Designing a minibinder for a gluconate 2-dehydrogenase subunit 3 family protein

The target is a gluconate 2-dehydrogenase subunit 3 family protein from Chloroflexota.

Target sequence: MKTLSKTNSDTLAVIADLIIPREGTLPSPTDINIVEHIDDSISRTPRLIRLFVEGLKDIEGKDFLILKEKEQIDFLEKYESSHNLFFNELIRHTYNGYYTNPMVIKAIGMTGLPPQPTGYDLEQGENFKLLEKVRDRGQIWRNP

Starting binder sequence: SDEELRELAEEFLKEAEEEIEEFPDDEDAPVFERILEDFGVDTLVKIFKAILRRSPFISKETLIESFPELFKLLLIKLADEEIRSR

In silico complex, binder last:
Amino acid sequence: MKTLSKTNSDTLAVIADLIIPREGTLPSPTDINIVEHIDDSISRTPRLIRLFVEGLKDIEGKDFLILKEKEQIDFLEKYESSHNLFFNELIRHTYNGYYTNPMVIKAIGMTGLPPQPTGYDLEQGENFKLLEKVRDRGQIWRNP
Amino acid sequence: SDEELRELAEEFLKEAEEEIEEFPDDEDAPVFERILEDFGVDTLVKIFKAILRRSPFISKETLIESFPELFKLLLIKLADEEIRSR
Repeated sequence: MKTLSKTNSDTLAVIADLIIPREGTLPSPTDINIVEHIDDSISRTPRLIRLFVEGLKDIEGKDFLILKEKEQIDFLEKYESSHNLFFNELIRHTYNGYYTNPMVIKAIGMTGLPPQPTGYDLEQGENFKLLEKVRDRGQIWRNP
Repeated sequence: SDEELRELAEEFLKEAEEEIEEFPDDEDAPVFERILEDFGVDTLVKIFKAILRRSPFISKETLIESFPELFKLLLIKLADEEIRSR
């Protein structure tokens, strides 16, 4: 991990899988390495790094990981109301990472892509430059 | 609710087309236009419904607020993969 500690990563993984639970053949966020995606996506933005590290540490300090799943869900529902800024960024980055993953896109039937090559190689090169440029400019074009 | 999602999808597709028109000489513009034609309103509504269904304890408003950025990232991701697969 570039930015998140091991404890931060473990906490984030549990939260992500509660937010988007595995459903039938649809993978969970941890099945598609969502924590690595989020770590990479925040790594160049100091404000996001602080927001995630401090937010995850706050949740860890409230014994979130020891709670039963139902209690974890209740905790997050209350957390959304009281810590809106961090929670909104958490949702945004988790959903952006999950629902743009090629395996997820295919599983949901959002087709328009040619068939993927046999997909054992998860290291596809860097997409973060394209995403950052579009995010910064509010445009959908990638840099040539 | 179904009608609300259709209106959102139509708005997003219109905004995406307008953004493509701002860069008419971009070599990737035809790829984005093709992807937008394949999407259509019905496809976007299906995607939005799937997202809302899977996360029932997250507020509907929080999820819907994320849709504009998610749609843009989706288009970029699909275009990038089509370009690389050529």

All structures here, and all verdicts on whether an edit strengthens, weakens or maintains binding, come from computation rather than measurement.

The first design puts phenylalanine in place of the binder's Asp28 and lysine in place of its Arg54. Asp28 forms a salt bridge with the target's Arg142. Arg54 forms one with the target's Glu23, lies against Leu26, and hydrogen-bonds to Tyr98 and the backbone of Pro21. Predicted affinity decreases sharply, and no reliable complex emerges. Lysine keeps the charge but lacks arginine's flat, branched tip, which may be needed to serve several partners at once.

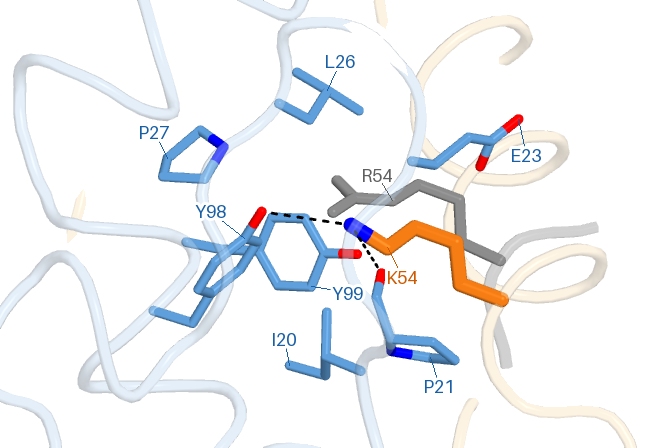
Lysine in place of Arg54 near the target's Pro21, Glu23 and Tyr98, with the old side chain gray, the new one orange and target residues blue. Each close-up shows one of several predicted models, with close polar atoms joined by dashes; some don't hold up in repeat predictions, and the text doesn't count them.

The next design has methionine in place of Arg54 and threonine in place of Leu70, which rests against the target's Tyr99. It ranks worse than the parent sequence, and its placement is uncertain. Methionine cannot make arginine's side-chain hydrogen bonds, while threonine offers less nonpolar surface than leucine, so either could be responsible.

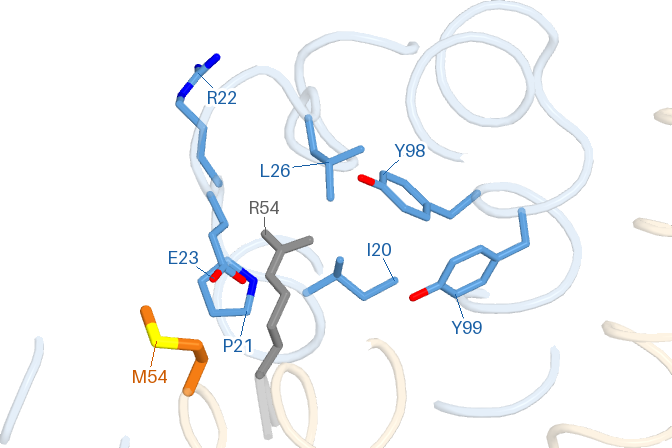
Methionine in place of Arg54, with the target's Pro21, Glu23, Leu26 and Tyr98.

Now serine takes the place of Asp28, glutamine of Arg54, and aspartate of Thr62, which hydrogen-bonds to the target's Glu80 and touches Ile91. This design comes out behind in the prediction, without a dependable structure. The edits remove both partners of the target's Arg142 and Glu23, and aspartate may also repel Glu80.

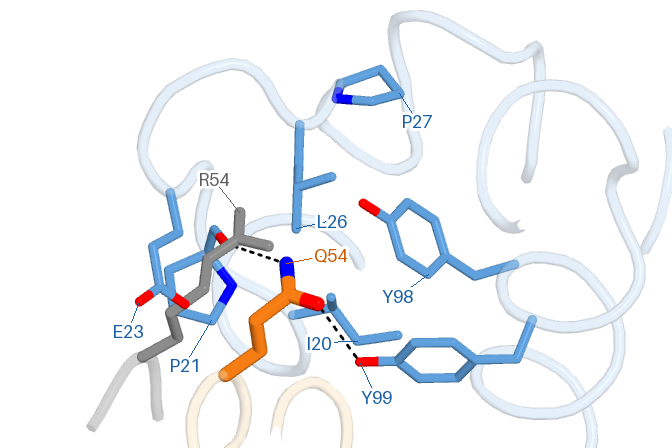
Glutamine in place of Arg54, with the target's Pro21, Glu23 and Tyr98.

Another design places valine at both Glu19 and Phe32, and alanine at Ile51. Glu19 touches the target's Ile140, Ile51 lies on Tyr95 and Tyr99, and Phe32 has no lasting partner. The ranking hardly moves, so the parent sequence stays. The binder shifts, bringing Val19 to the target's Val134 and Val32 to Leu130 and Leu131. Ala51 still reaches both tyrosines, suggesting that a small side chain can serve there.

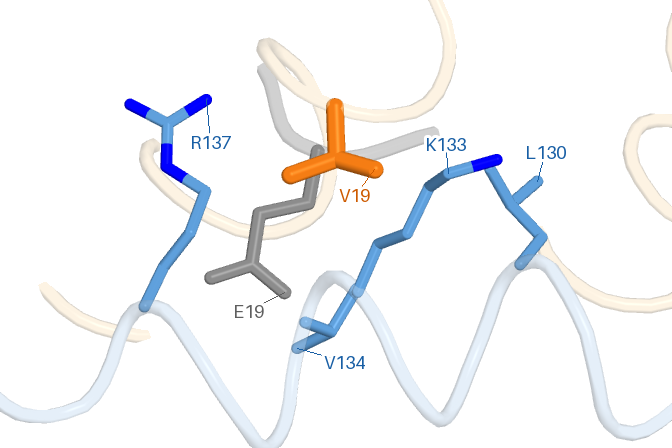
Valine in place of Glu19 near the target's Leu130 and Val134, with the old binder laid onto the new pose.

Methionine in place of Phe32, which has no stable contact, is next paired with serine in place of Leu70, the neighbor of the target's Tyr99. By the model, this design is less likely to bind, and it finds no clear position. A small polar serine plausibly leaves the tyrosine ring poorly covered, though the edit is not tested alone.

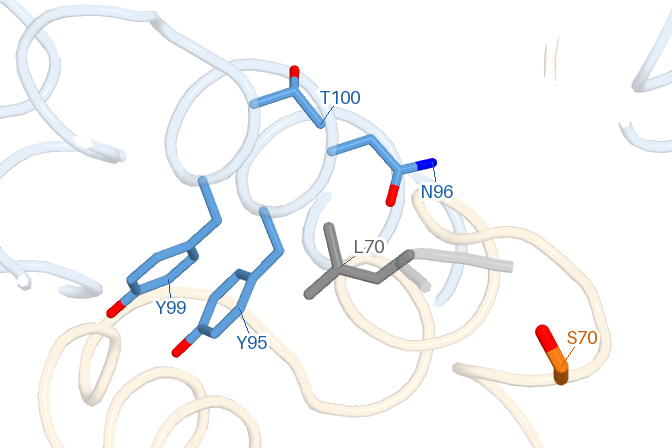
Serine in place of Leu70 near the target's Tyr95 and Tyr99, with the variant laid onto the earlier design's pose.

The following design has glutamate in place of the binder's Phe23, a loop residue without a steady partner, and glutamine in place of Arg54, with its salt bridge and hydrogen bonds. It is predicted to bind worse, and no trustworthy complex forms. The shorter, uncharged glutamine is the likelier cause, since Arg54 engages the target directly.

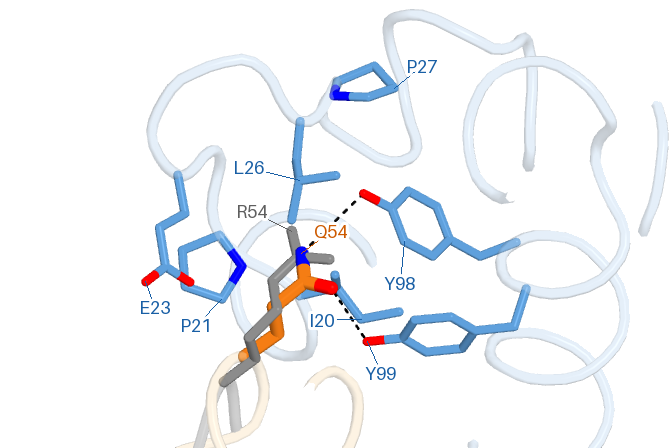
Glutamine in place of Arg54, beside the target's Glu23, Leu26 and Tyr98.

Leucine then goes in place of both Asp28, the partner of the target's Arg142, and Ile76, which touches the target's Leu130 and Val134. Predicted affinity is essentially unchanged, and the parent sequence is retained. In a shifted pose, Leu28 has no regular contact and Leu76 keeps only Leu130. The Asp28 salt bridge thus appears dispensable, which points toward other edits as the cause of the earlier losses.

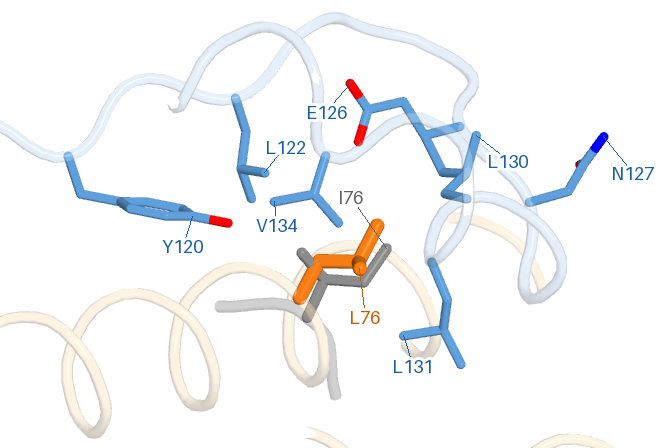
Leucine in place of Ile76, with the target's Leu130, Leu131 and Val134.

The next design combines proline in place of Ile51, which lies on the target's Tyr95 and Tyr99, with lysine in place of Arg54, the partner of its Pro21, Glu23 and Tyr98. It falls far behind in the prediction and yields no reliable structure. Proline lacks the backbone hydrogen that a helix needs, so it may distort the third helix and compound the loss of arginine.

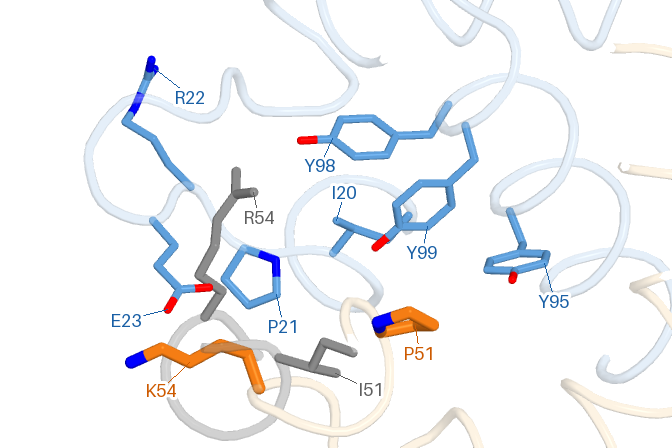
Lysine in place of Arg54 and proline in place of Ile51, near the target's Glu23, Tyr95, Tyr98 and Tyr99.

Lysine in place of Leu52 and alanine in place of Glu65 alter two binder residues that make no steady contact with the target. The design ranks better and becomes the parent sequence. Neither new residue engages the target either, although the binder shifts and its Asp26 meets the target's Leu130. The contacts do not explain the gain.

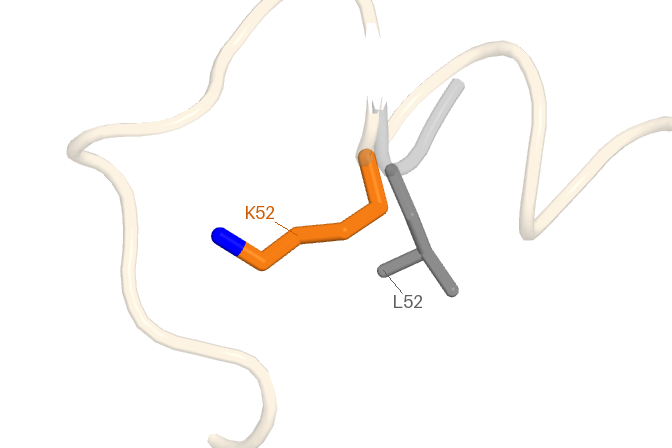
Lysine in place of Leu52, with no target residue close enough to draw.

On this background, phenylalanine replaces Ile47, which only grazes the target's Met110, and glutamine replaces Glu69, which forms a salt bridge with the target's Arg92. Predicted affinity increases, and both edits are carried forward. Phe47 now lies against Tyr99 of the target, while Gln69 touches Arg92 and Leu122 and hydrogen-bonds to Asn96. Aromatic packing and a neutral hydrogen bond together seem to outweigh the lost charge pair.

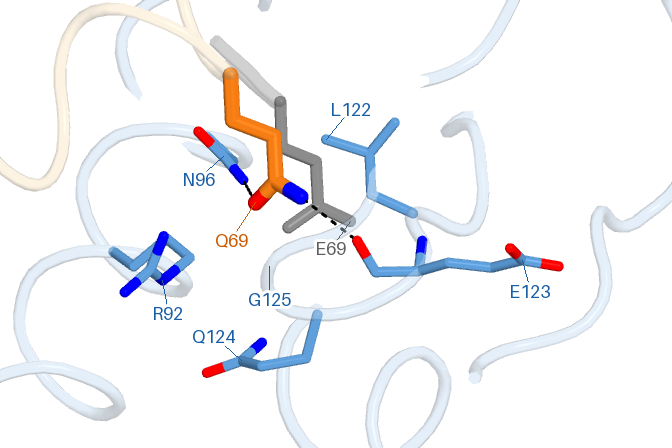
Glutamine in place of Glu69, with the target's Arg92, Asn96 and Leu122.

Next come serine in place of Thr43, which has no lasting contact, and glutamine in place of Asp80, which in this parent sequence forms a salt bridge with the target's Arg137. The design comes out ahead in the prediction and is kept. Ser43 just brushes the target's Met110, as Gln80 does Tyr120, and the binder's Glu81 gains a hydrogen bond to Gln116. These light contacts leave the reason unclear.

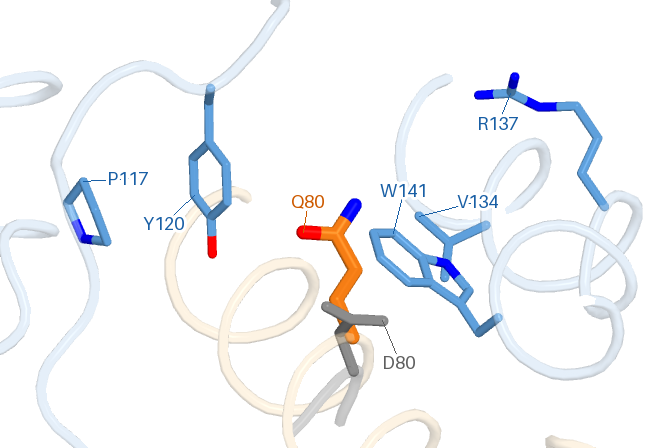
Glutamine in place of Asp80, with the target's Tyr120 and Arg137.

A further design has lysine in place of Glu11, leucine in place of Phe12, and lysine in place of Gln80. Of the old residues, only Gln80 reaches the target, lightly, at Tyr120. The design is predicted to bind better and becomes the parent sequence. Lys11 and Leu12 have no steady partners, but Lys80 lies against the target's Phe128 and Leu131, and as the binder shifts, its Thr62 gains a hydrogen bond to Asn88. Lysine's long hydrocarbon stem may suit this nonpolar patch, though the credit cannot be divided among the edits.

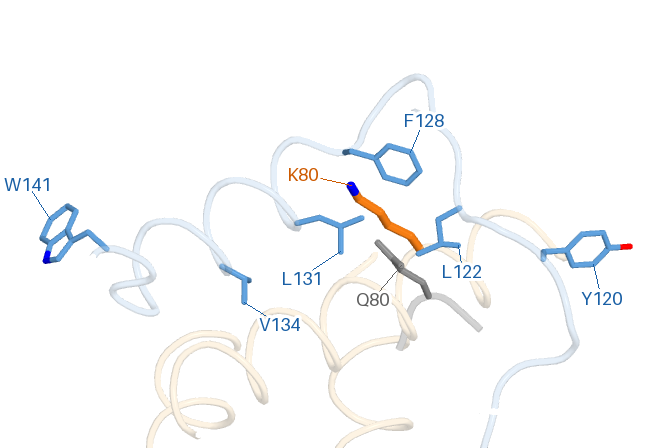
Lysine in place of Gln80, with the target's Tyr120, Phe128 and Leu131.

Leucine now takes the place of Ala16, glutamine of Arg54, and glutamate of Gln69. Ala16 has no regular partner, and Gln69 hydrogen-bonds to the target's Asn96. Arg54 here lies against the target's Ile20 and Leu26 and bonds to Tyr98 and the backbones of Pro21 and Pro27. The design ranks far worse. Gln54 bonds to Tyr99 instead, Glu69 trades Asn96 for a salt bridge with Arg92, and Leu16 finds no partner. Losing the bonds to the target's backbone is a likely cost.

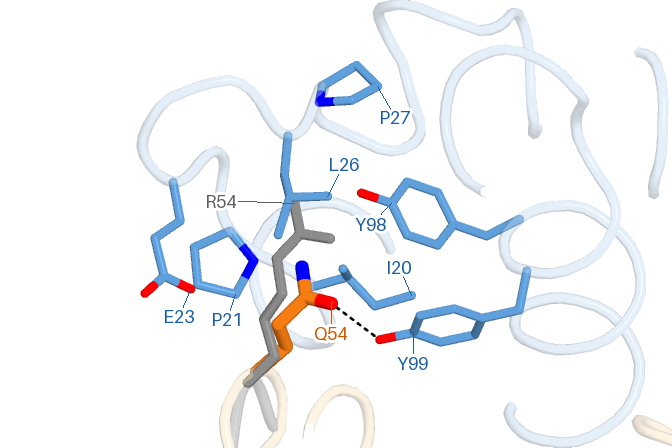
Glutamine in place of Arg54, with the target's Pro21, Pro27, Tyr98 and Tyr99.

The next design puts glutamate in place of Asp38, which skims the target's Pro115, and glutamine in place of Arg54, which holds the loop at Pro21 and Pro27. Predicted affinity decreases. Glu38 touches the target's Gly112, and Gln54 again bonds to Tyr99 rather than the loop backbone. Glutamine appears too short to span arginine's partners.

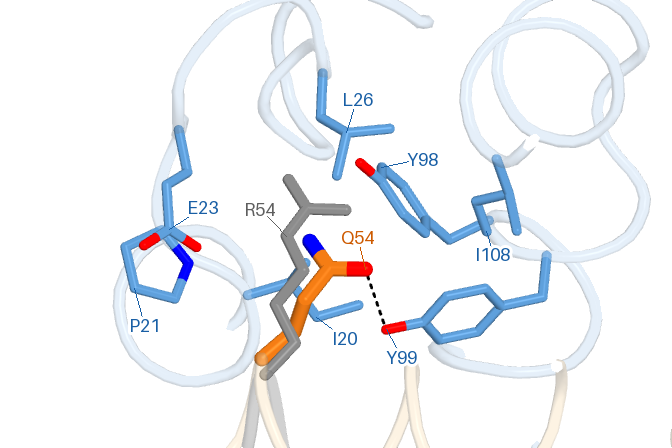
Glutamine in place of Arg54, among the target's Ile20, Leu26, Tyr98 and Tyr99.

Glutamine in place of Arg54 is then joined by tyrosine in place of Pro68, which has no stable contact, and glutamate in place of Gln69, which touches the target's Arg92 and Asn96. By the model, the design is much less likely to bind. Tyr68 gains no partner, Glu69 bonds to both Arg92 and Asn96, and Gln54 bonds to Tyr98 and Tyr99. Yet the binder shifts, and its Arg54, Ser55 and Thr62 bonds to the target's loop backbone, Ile19 backbone and Asn88, respectively, disappear, which probably outweighs the new salt bridge.

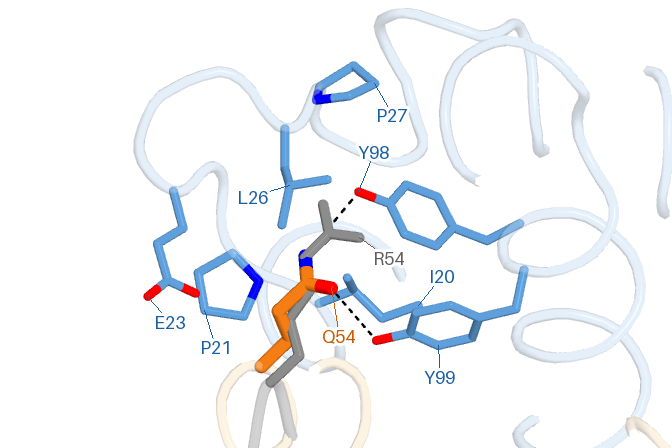
Glutamine in place of Arg54, near the target's Pro21, Tyr98 and Tyr99.

Another design pairs glutamine in place of Arg54, the anchor on the target's loop, with glycine in place of Pro56, which has no steady contact. It is predicted to bind far worse. Gln54 does reach the target's Pro21 backbone and Gly56 bonds to that of Ile19, but the binder's Ser55 loses its bonds to Ile19 and Tyr95. Flexible glycine may loosen a binder loop that proline holds in shape.

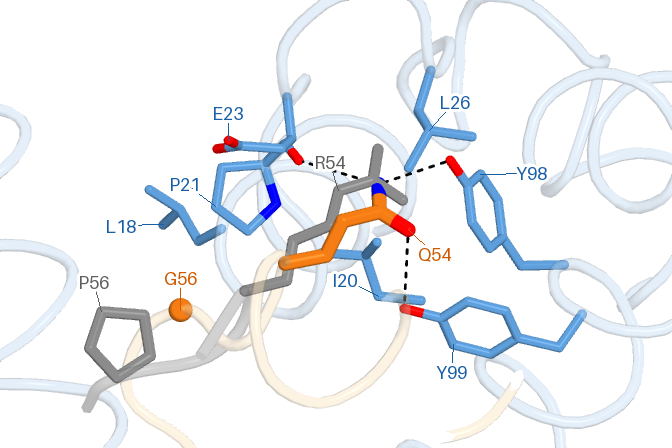
Glutamine in place of Arg54 and glycine in place of Pro56, with the target's Leu18, Pro21, Tyr98 and Tyr99.

Glutamate in place of Asp38, at the edge of the target's Pro115, is also tried with isoleucine in place of Leu70, which rests on Tyr99. The design comes out well behind in the prediction. Glu38 only grazes the target, Ile70 touches Tyr95 instead of Tyr99, and the binder's Thr62 loses its bond to Asn88. Leucine's shape may matter as well as its hydrophobicity, although a cost from Glu38 cannot be excluded.

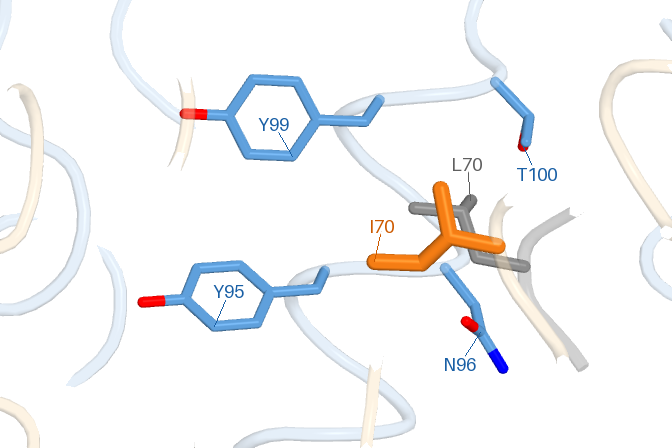
Isoleucine in place of Leu70, with the target's Tyr95 and Tyr99.

The best design overall carries Lys11, Leu12, Ser43, Phe47, Lys52, Ala65, Gln69 and Lys80. It ranks far better than the start, with a confidently predicted interface.

Final binder sequence: SDEELRELAEKLLKEAEEEIEEFPDDEDAPVFERILEDFGVDSLVKFFKAIKRRSPFISKETLIASFPQLFKLLLIKLAKEEIRSR

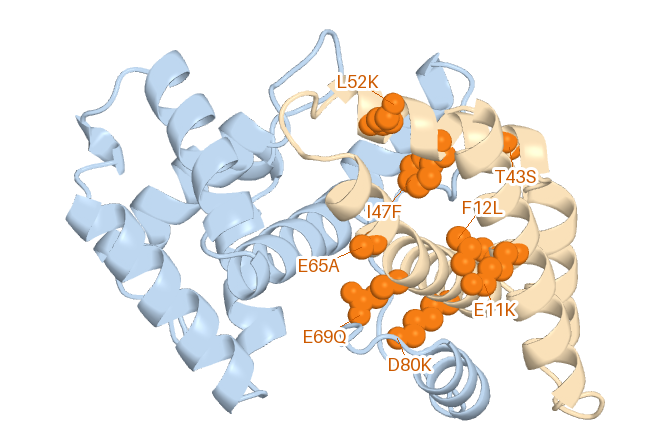
The final complex, with the target pale blue, the binder pale orange and side chains that differ from the start as orange spheres.

The predictions favor arginine at binder position 54, bonded to the target's Tyr98 and loop backbone; every design replacing it ranks worse, though always alongside other edits. They favor nonpolar cover for the target's Tyr95 and Tyr99, from Phe47, Ile51, Leu63 and Leu70. The binder's Phe57 and Ile58 add hydrophobic packing, while the hydroxyls of Ser55, Ser59 and Thr62 supply hydrogen bonds. Neutral glutamine at 69 and long-chained lysine at 80 belong to favored combinations, whereas the salt bridges from Asp28, Glu69 and Asp80 appear expendable. The predictions argue against replacing Arg54 or Leu70 even with similar residues and, more tentatively, against proline at 51, glycine at 56, glutamate at 38 and aspartate at 62.